The binder, a nanobody, covers a helical surface of a KfrA N-terminal DNA-binding domain-containing protein from Sphingobium, where hydrophobic side chains lie among acidic and basic ones. The structures here are models, and every effect on binding comes from a calculation rather than an experiment.

Target, possibly one domain of the full protein: MTPVMLARLCAASDFVLDEIRKATPAEEIIAALVADHRATFRRGDPTVLRVAGVSASCTHDAGSYLLDRWRANAVNKIVMEKANG

Starting nanobody: EVQLVESGGGQVETGGSLRLSCQASGSLSSIIAVAWFRQRPGKEREFVATILIRRSRTTYGSSVKGRFTISRDNAKSTVYLQMNSLKPEDTAVYYCYAFQRRSSSWGQGTQVTVSS

Predicted complex (target, then binder):
């Protein structure tokens, strides 16, 4: 992952964490990711959220469930990139 | 920046178990994720397991999945790695890693040796 893409991933991950801590509705967080963080969000079977090269999917759109899965994937990717230098 | 101290390493026979501890200098609530990495002799450091502190969501490396379990105890500010069904190839220095928003920290490492 390039340094620029990693920086975008970190910014999106920090944004999501901040909004979750404020109890912002998941739908608003996803909309802001699309508007401000170049996310793609596609409803379907499965529903898919992709931000900064990291994606998550679900077969049931719970909003918060998909967002939590995306953030878990994002944090794991960031940890791997930072720990390996 | 958080300080990390690993403990619980040692020597054990093949098939045995060990529990590693990673104690943080302060509340785990300031930490986004804690991970375990290991460095086998002559190899690069490799990922073992991660736990996200807020949701207790866990991820494992393919070579340890089903044998190792990462967990935490918020009251003790400690993350654990339970290692079962140990093999000689699990011999390594195990490092605890904490990811915070503005910083990250490594522990000093603890040696695990699995004898035949």
């Amino acid at each position: 992952m390039t340094p620029v893409m990693l920086a975008r991933l970190c910014a999106a991950s920090d944004f999501v964490l901040d909004e979750i801590r404020k109890a912002t509705p998941a739908e608003e967080i996803i909309a802001a990711l699309v508007a401000d963080h170049r996310a793609t969000f596609r409803r379907g079977d499965p529903t898919v959220l992709r931000v900064a090269g990291v994606s998550a999917s679900c077969t049931h759109d719970a909003g918060s469930y998909l967002l939590d899965r995306w953030r878990a994937n994002a944090v794991n990717k960031i940890v791997m990139e930072k720990a390996n230098g | 920046e958080v300080q990390l101290v690993e403990s619980g390493g040692g020597q054990v026979e093949t098939g045995g178990s060990l529990r590693l501890s990673c104690q943080a200098s302060g509340s785990l609530s300031s930490i986004i994720a804690v991970a375990w990495f290991r460095q086998r002799p002559g190899k690069e450091r490799e990922f073992v397991a991660t736990i996200l502190i807020r949701r207790s969501r866990t991820t494992y490396g393919s070579s340890v999945k089903g044998r190792f379990t990462i967990s935490r105890d918020n009251a003790k500010s400690t993350v654990y790695l339970q290692m079962n069904s140990l093999k000689p190839e699990d011999t390594a220095v195990y490092y605890c890693y904490a990811f915070q928003r503005r910083s990250s920290s490594w522990g000093q490492g603890t040696q695990v040796t699995v004898s035949s």

Numbering runs sequentially along each chain and follows no antibody scheme. Each variant carries one change to the template, meaning the best design so far, and is compared with it. The starting nanobody is the first template.

The first variant changes I to T at position 32, in CDR1, where the isoleucine rests against the target's V75. In our computational screen, this is predicted to weaken binding greatly. Threonine still reaches V75, but the binder's T59 stops packing against the target's N76. A smaller, more polar side chain probably makes a poorer partner for valine.

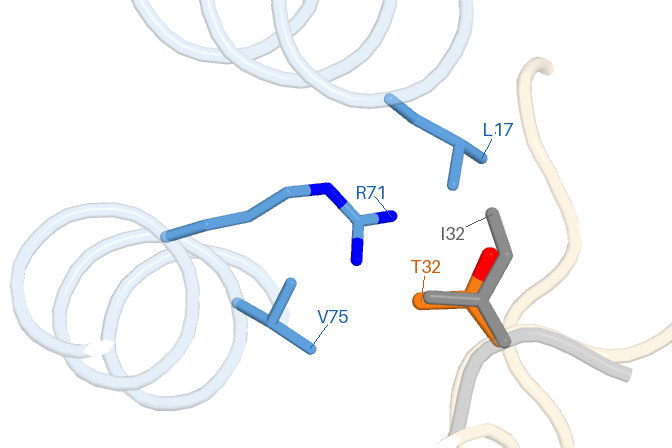
I to T at position 32, with the old side chain in gray, the new one in orange and target residues L17, R71 and V75 in blue. Only one of the repeated predictions is pictured each time, with dashes for its possible hydrogen bonds; the text follows the consensus of the predictions, so the two can differ.

Next comes R to I at position 101, in CDR3. The arginine lies against the target's D14 and forms salt bridges with D14 and D18, though it also sits near the like-charged target residue R21. With isoleucine in place, predicted binding falls steeply. The model finds no reliable placement for the binder, plausibly because isoleucine cannot pair with the aspartates.

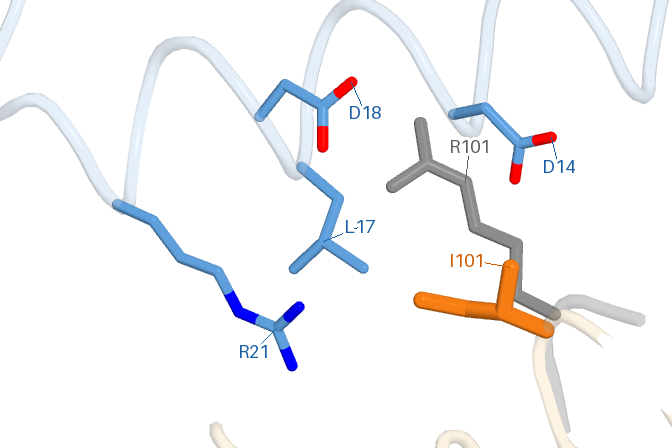
R to I at position 101, overlaid on the template's pose, with target residues D14, L17, D18 and R21.

R to G at position 101 removes that same aspartate-bridging side chain altogether. Per the model, this probably lowers affinity by a wide margin. The binder's position becomes uncertain, suggesting that any relief from repulsion by the target's R21 is worth less than the salt bridges.

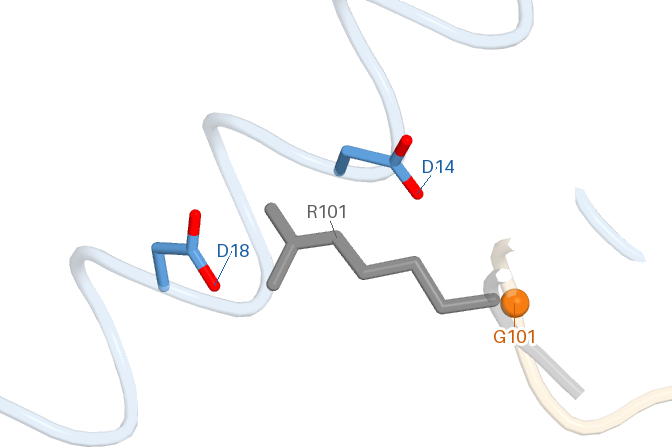
R to G at position 101, with target residues D14 and D18.

I to P at position 32 replaces the side chain touching the target's V75 with a ring. The screen predicts much weaker binding, and no dependable complex emerges. Proline has less reach and restricts the backbone, so it may distort CDR1.

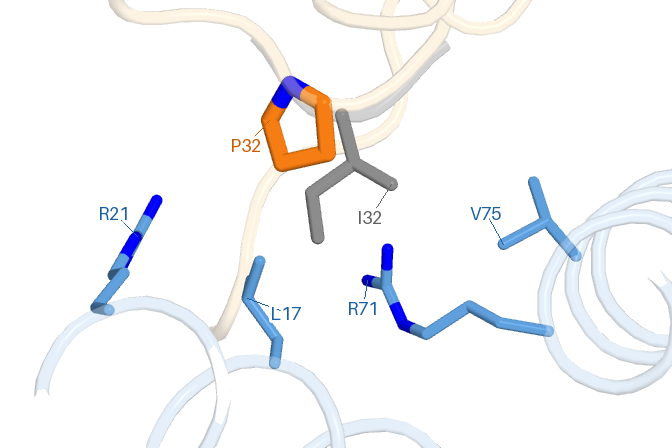
I to P at position 32, with target residues L17, R21, R71 and V75.

R to K at position 101 keeps a positive charge facing the target's D14 and D18. With lysine in place, computed binding drops sharply. Lysine touches D14 but forms a salt bridge only with D18, and the binder's F37 loses contact with the target's M80. Charge alone seems insufficient: arginine's broad guanidinium group can probably span both aspartates in a way that lysine's amine cannot.

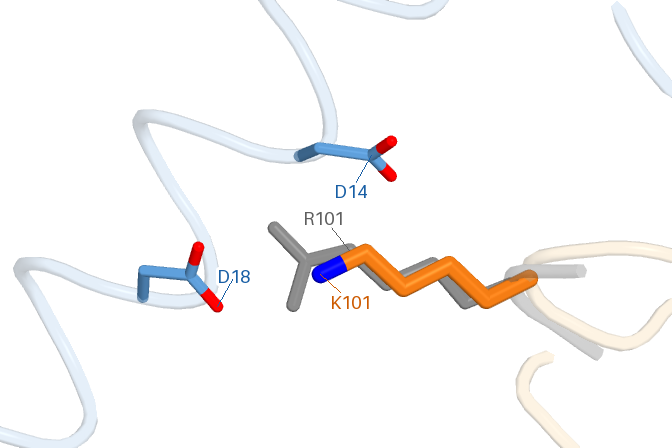
R to K at position 101, with target residues D14 and D18.

T to D at position 59, in CDR2, replaces a threonine that packs against the target's N76 and hydrogen-bonds to it. According to the model, affinity is probably far lower. The binding arrangement is left unresolved. Aspartate lacks threonine's hydroxyl and methyl groups, and its charge may be costly to bury.

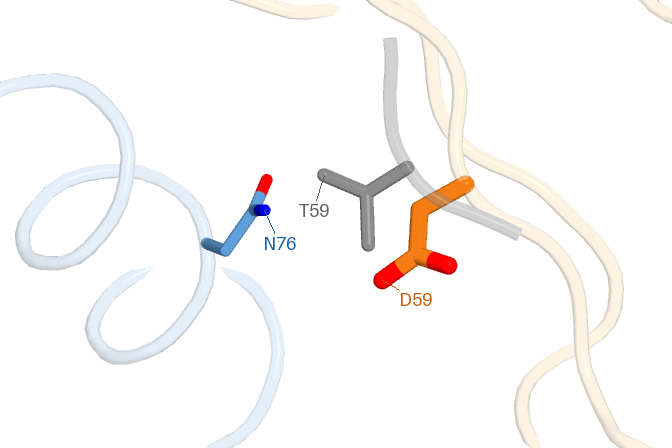
T to D at position 59, with target residue N76.

I to L at position 32 swaps the residue against the target's V75 for its isomer. In the screen, this is predicted to weaken binding severely, and the binder cannot be placed with confidence. Since leucine is equally large and similarly hydrophobic, the position appears to depend on isoleucine's shape as well.

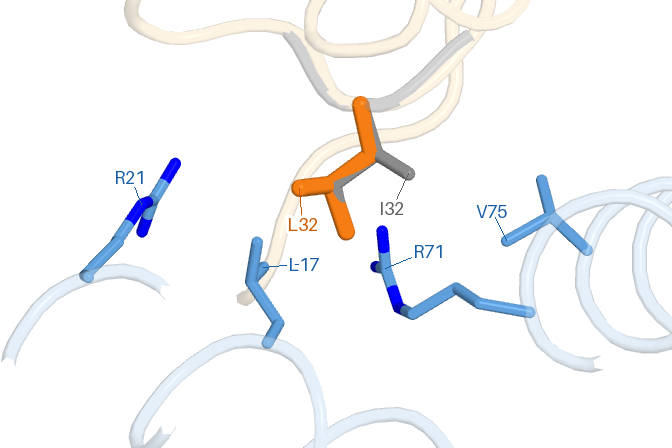
I to L at position 32, overlaid on the template's pose, with target residues L17, R21, R71 and V75.

R to Y at position 101 puts an aromatic ring where arginine meets the target's D14 and D18. With tyrosine in place, modelled binding falls a long way. No trustworthy pose results. Bulk and a hydroxyl apparently cannot stand in for arginine's charged, forked tip.

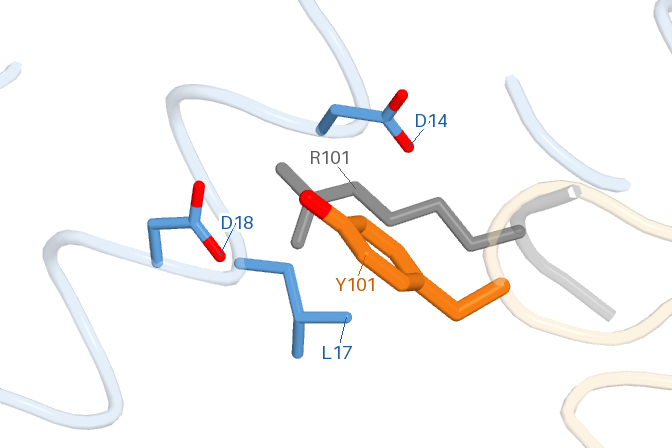
R to Y at position 101, with target residues D14, L17 and D18.

T to H at position 50, in CDR2, alters a residue that only grazes the target's N76. Per the model, this probably costs a great deal of affinity. The model does not settle on a binding mode, perhaps because a rigid, polar ring fits badly in this space.

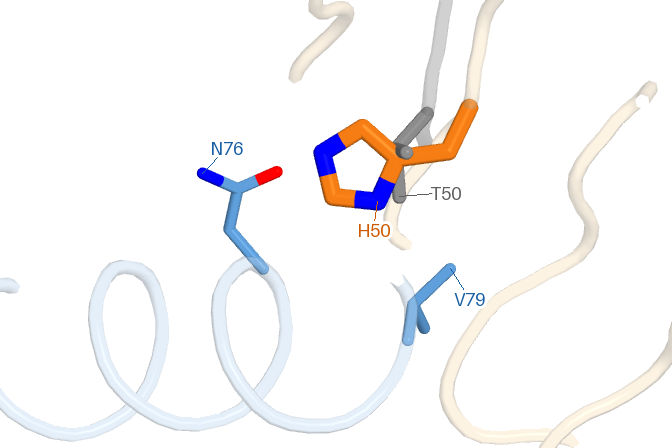
T to H at position 50, with target residues N76 and V79.

T to M at position 50 replaces the same threonine at the edge of the target's N76. The screen predicts roughly unchanged binding. Methionine reaches target residues V75, N76 and V79, while the binder's T59 loses its packing against N76, so gain and loss may cancel. A flexible chain seems to fit where histidine does not. The starting nanobody remains the template.

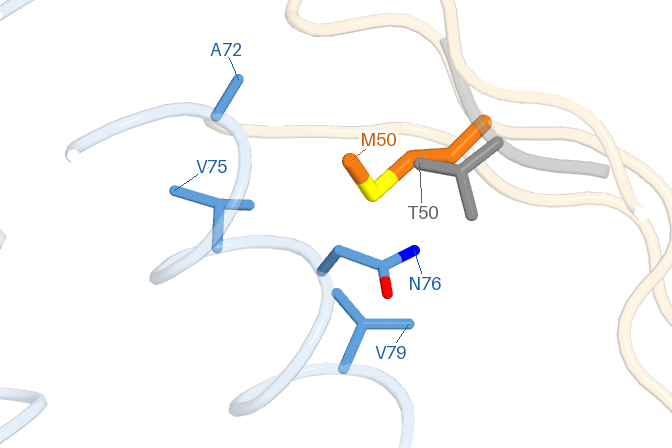
T to M at position 50, with target residues A72, V75, N76 and V79.

R to I at position 57, in CDR2, replaces an arginine that rests on the target's A72, close to the positive charge of the target's R69. With isoleucine in place, predicted binding rises greatly, and this variant becomes the template.

Isoleucine lies against the target's D68, and neighboring contacts shift. The binder's T50 gains a hydrogen bond to target N76, binder L52 meets target R71, and binder R54 meets target L17, although binder T59 stops packing on N76. Removing the repulsion probably lets CDR2 settle more closely onto the target.

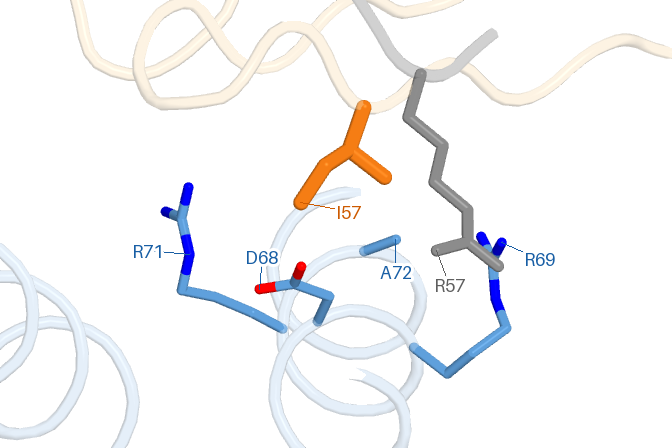
R to I at position 57, with target residues D68, R69, R71 and A72.

R to F at position 54, also in CDR2, is made on this new template. Here the arginine packs against the target's L17 and R21, and its backbone hydrogen-bonds to the target's R71. Per the model, the change probably boosts affinity, clearly though less than the previous one, and it is carried forward. Phenylalanine keeps those contacts and adds the target's I20. The ring likely suits the hydrophobic patch of L17 and I20, and it removes a positive charge from beside R21.

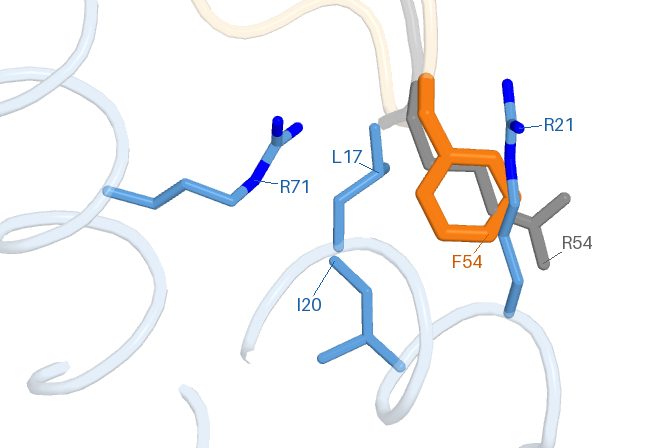
R to F at position 54, with target residues L17, I20, R21 and R71.

F to Y at position 99, in CDR3, adds a hydroxyl to a ring that lies on the target's I78, V79 and K82. In our screen, this is predicted to leave binding about the same. Tyrosine touches the same residues, which suggests that the ring does the work. The template keeps phenylalanine.

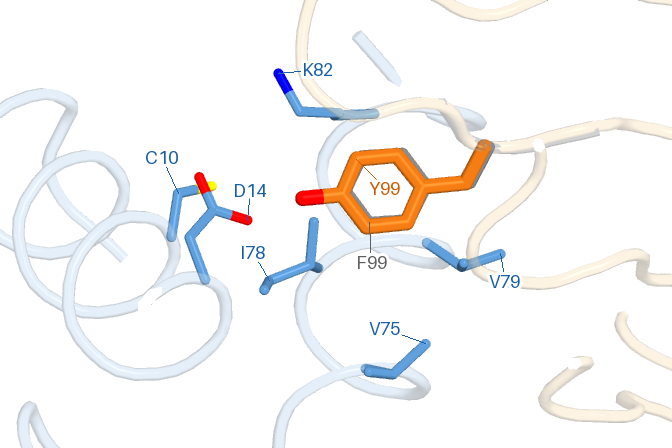
F to Y at position 99, with target residues C10, D14, V75, I78, V79 and K82.

S to G at position 56, in CDR2, trims a residue with no consistent target contact. With glycine in place, computed binding stays about level. Glycine makes no lasting contact either, and the loop seems to tolerate the added flexibility. Serine stays in the template.

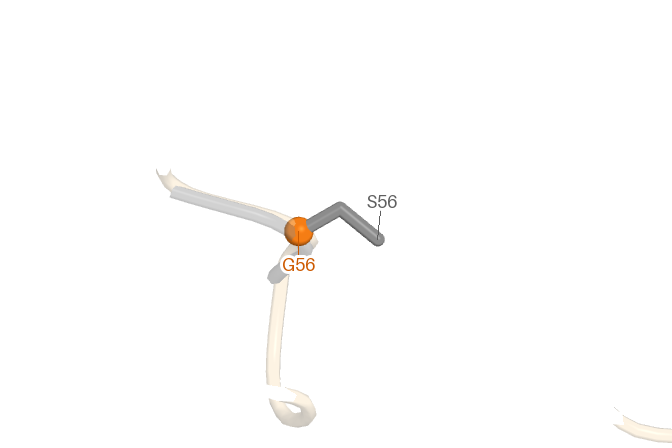
S to G at position 56, with no target residue near enough to be drawn.

S to T at position 104, in CDR3, enlarges another residue that has no stable hold on the target. Per the model, this probably makes little difference to affinity. Threonine reaches the target's K82, but brushing a flexible lysine may be worth little. The change is not kept.

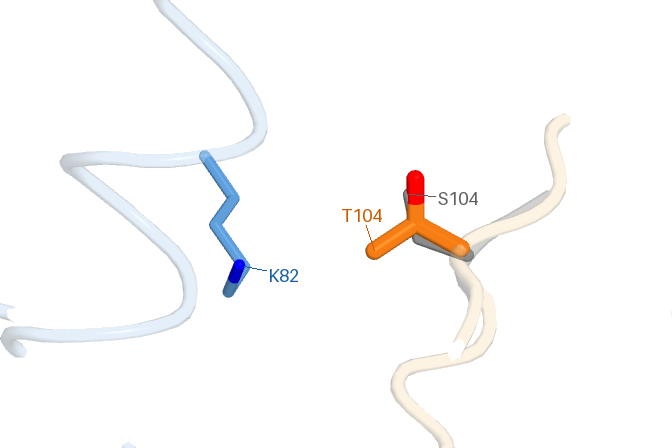
S to T at position 104, with target residue K82.

I to S at position 32 shortens the side chain that still meets the target's V75 in the current template. The screen predicts a large loss of binding. Serine makes no sustained contact with the target, and the CDR2 changes evidently do not make up for the missing isoleucine.

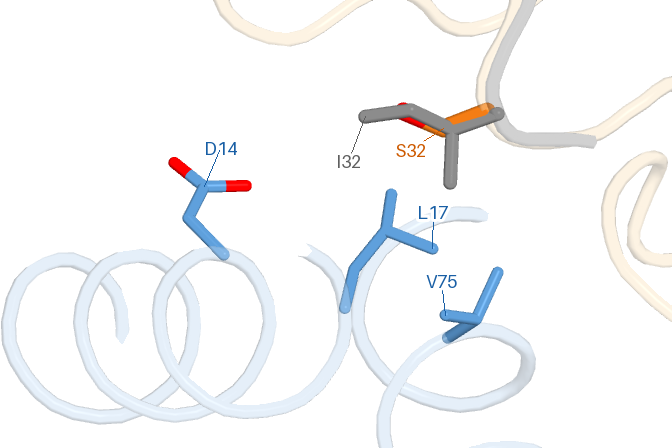
I to S at position 32, with target residues D14, L17 and V75.

R to K at position 55, in CDR2, replaces an arginine that packs against the target's I20 and D68, hydrogen-bonds to its S64 and forms a salt bridge with D68. With lysine in place, predicted binding holds roughly steady. Lysine gives up I20 and S64 but retains the packing and salt bridge with D68. In contrast to position 101, either basic residue seems adequate, perhaps because there is just one acidic partner. The template keeps arginine.

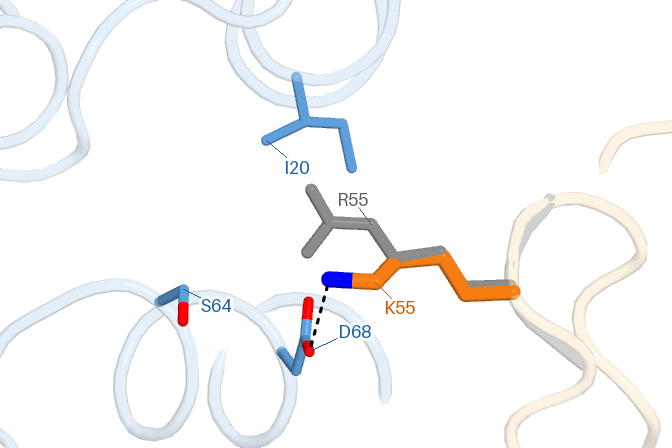
R to K at position 55, with target residues I20, S64 and D68.

The best design overall combines R to I at position 57 with R to F at position 54. It is predicted to bind far better than the starting nanobody, and its interface is modelled with confidence.

Final nanobody: EVQLVESGGGQVETGGSLRLSCQASGSLSSIIAVAWFRQRPGKEREFVATILIFRSITTYGSSVKGRFTISRDNAKSTVYLQMNSLKPEDTAVYYCYAFQRRSSSWGQGTQVTVSS

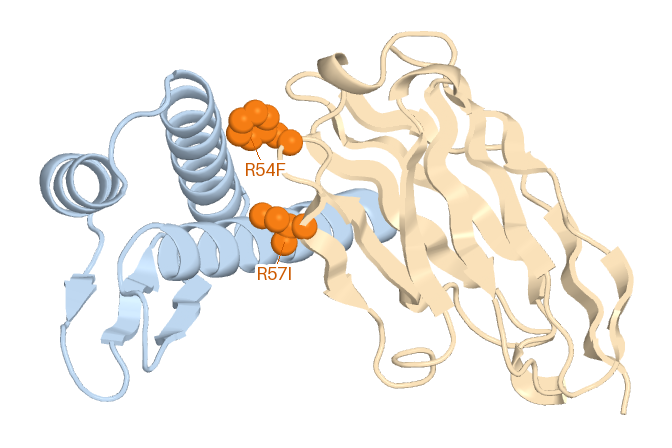
The final complex, with the target in pale blue, the binder in pale orange and the side chains that differ from the start as orange spheres.

The predictions favor a binder that matches this target's charges patch by patch. Binder position 101 wants arginine for the target's D14 and D18, while position 55 accepts arginine or lysine for the target's D68. Near the target's arginines, hydrophobic side chains do better than arginine: isoleucine at position 57 beside R69, and phenylalanine at position 54 over L17, I20 and R21.

Along the target's V75 to A83 stretch, the models favor isoleucine at binder position 32 against V75, threonine at 59 against N76, threonine or methionine at 50, and phenylalanine or tyrosine at 99 over I78, V79 and K82. The binder's F37, F47, Y97 and W106 together cover the target's V79, M80 and A83, though none of them is varied here. Positions 56 and 104 tolerate the small changes tried.

The predictions argue against histidine at position 50, aspartate at 59 and every replacement tried at 32 and 101, even ones as conservative as leucine for isoleucine or lysine for arginine.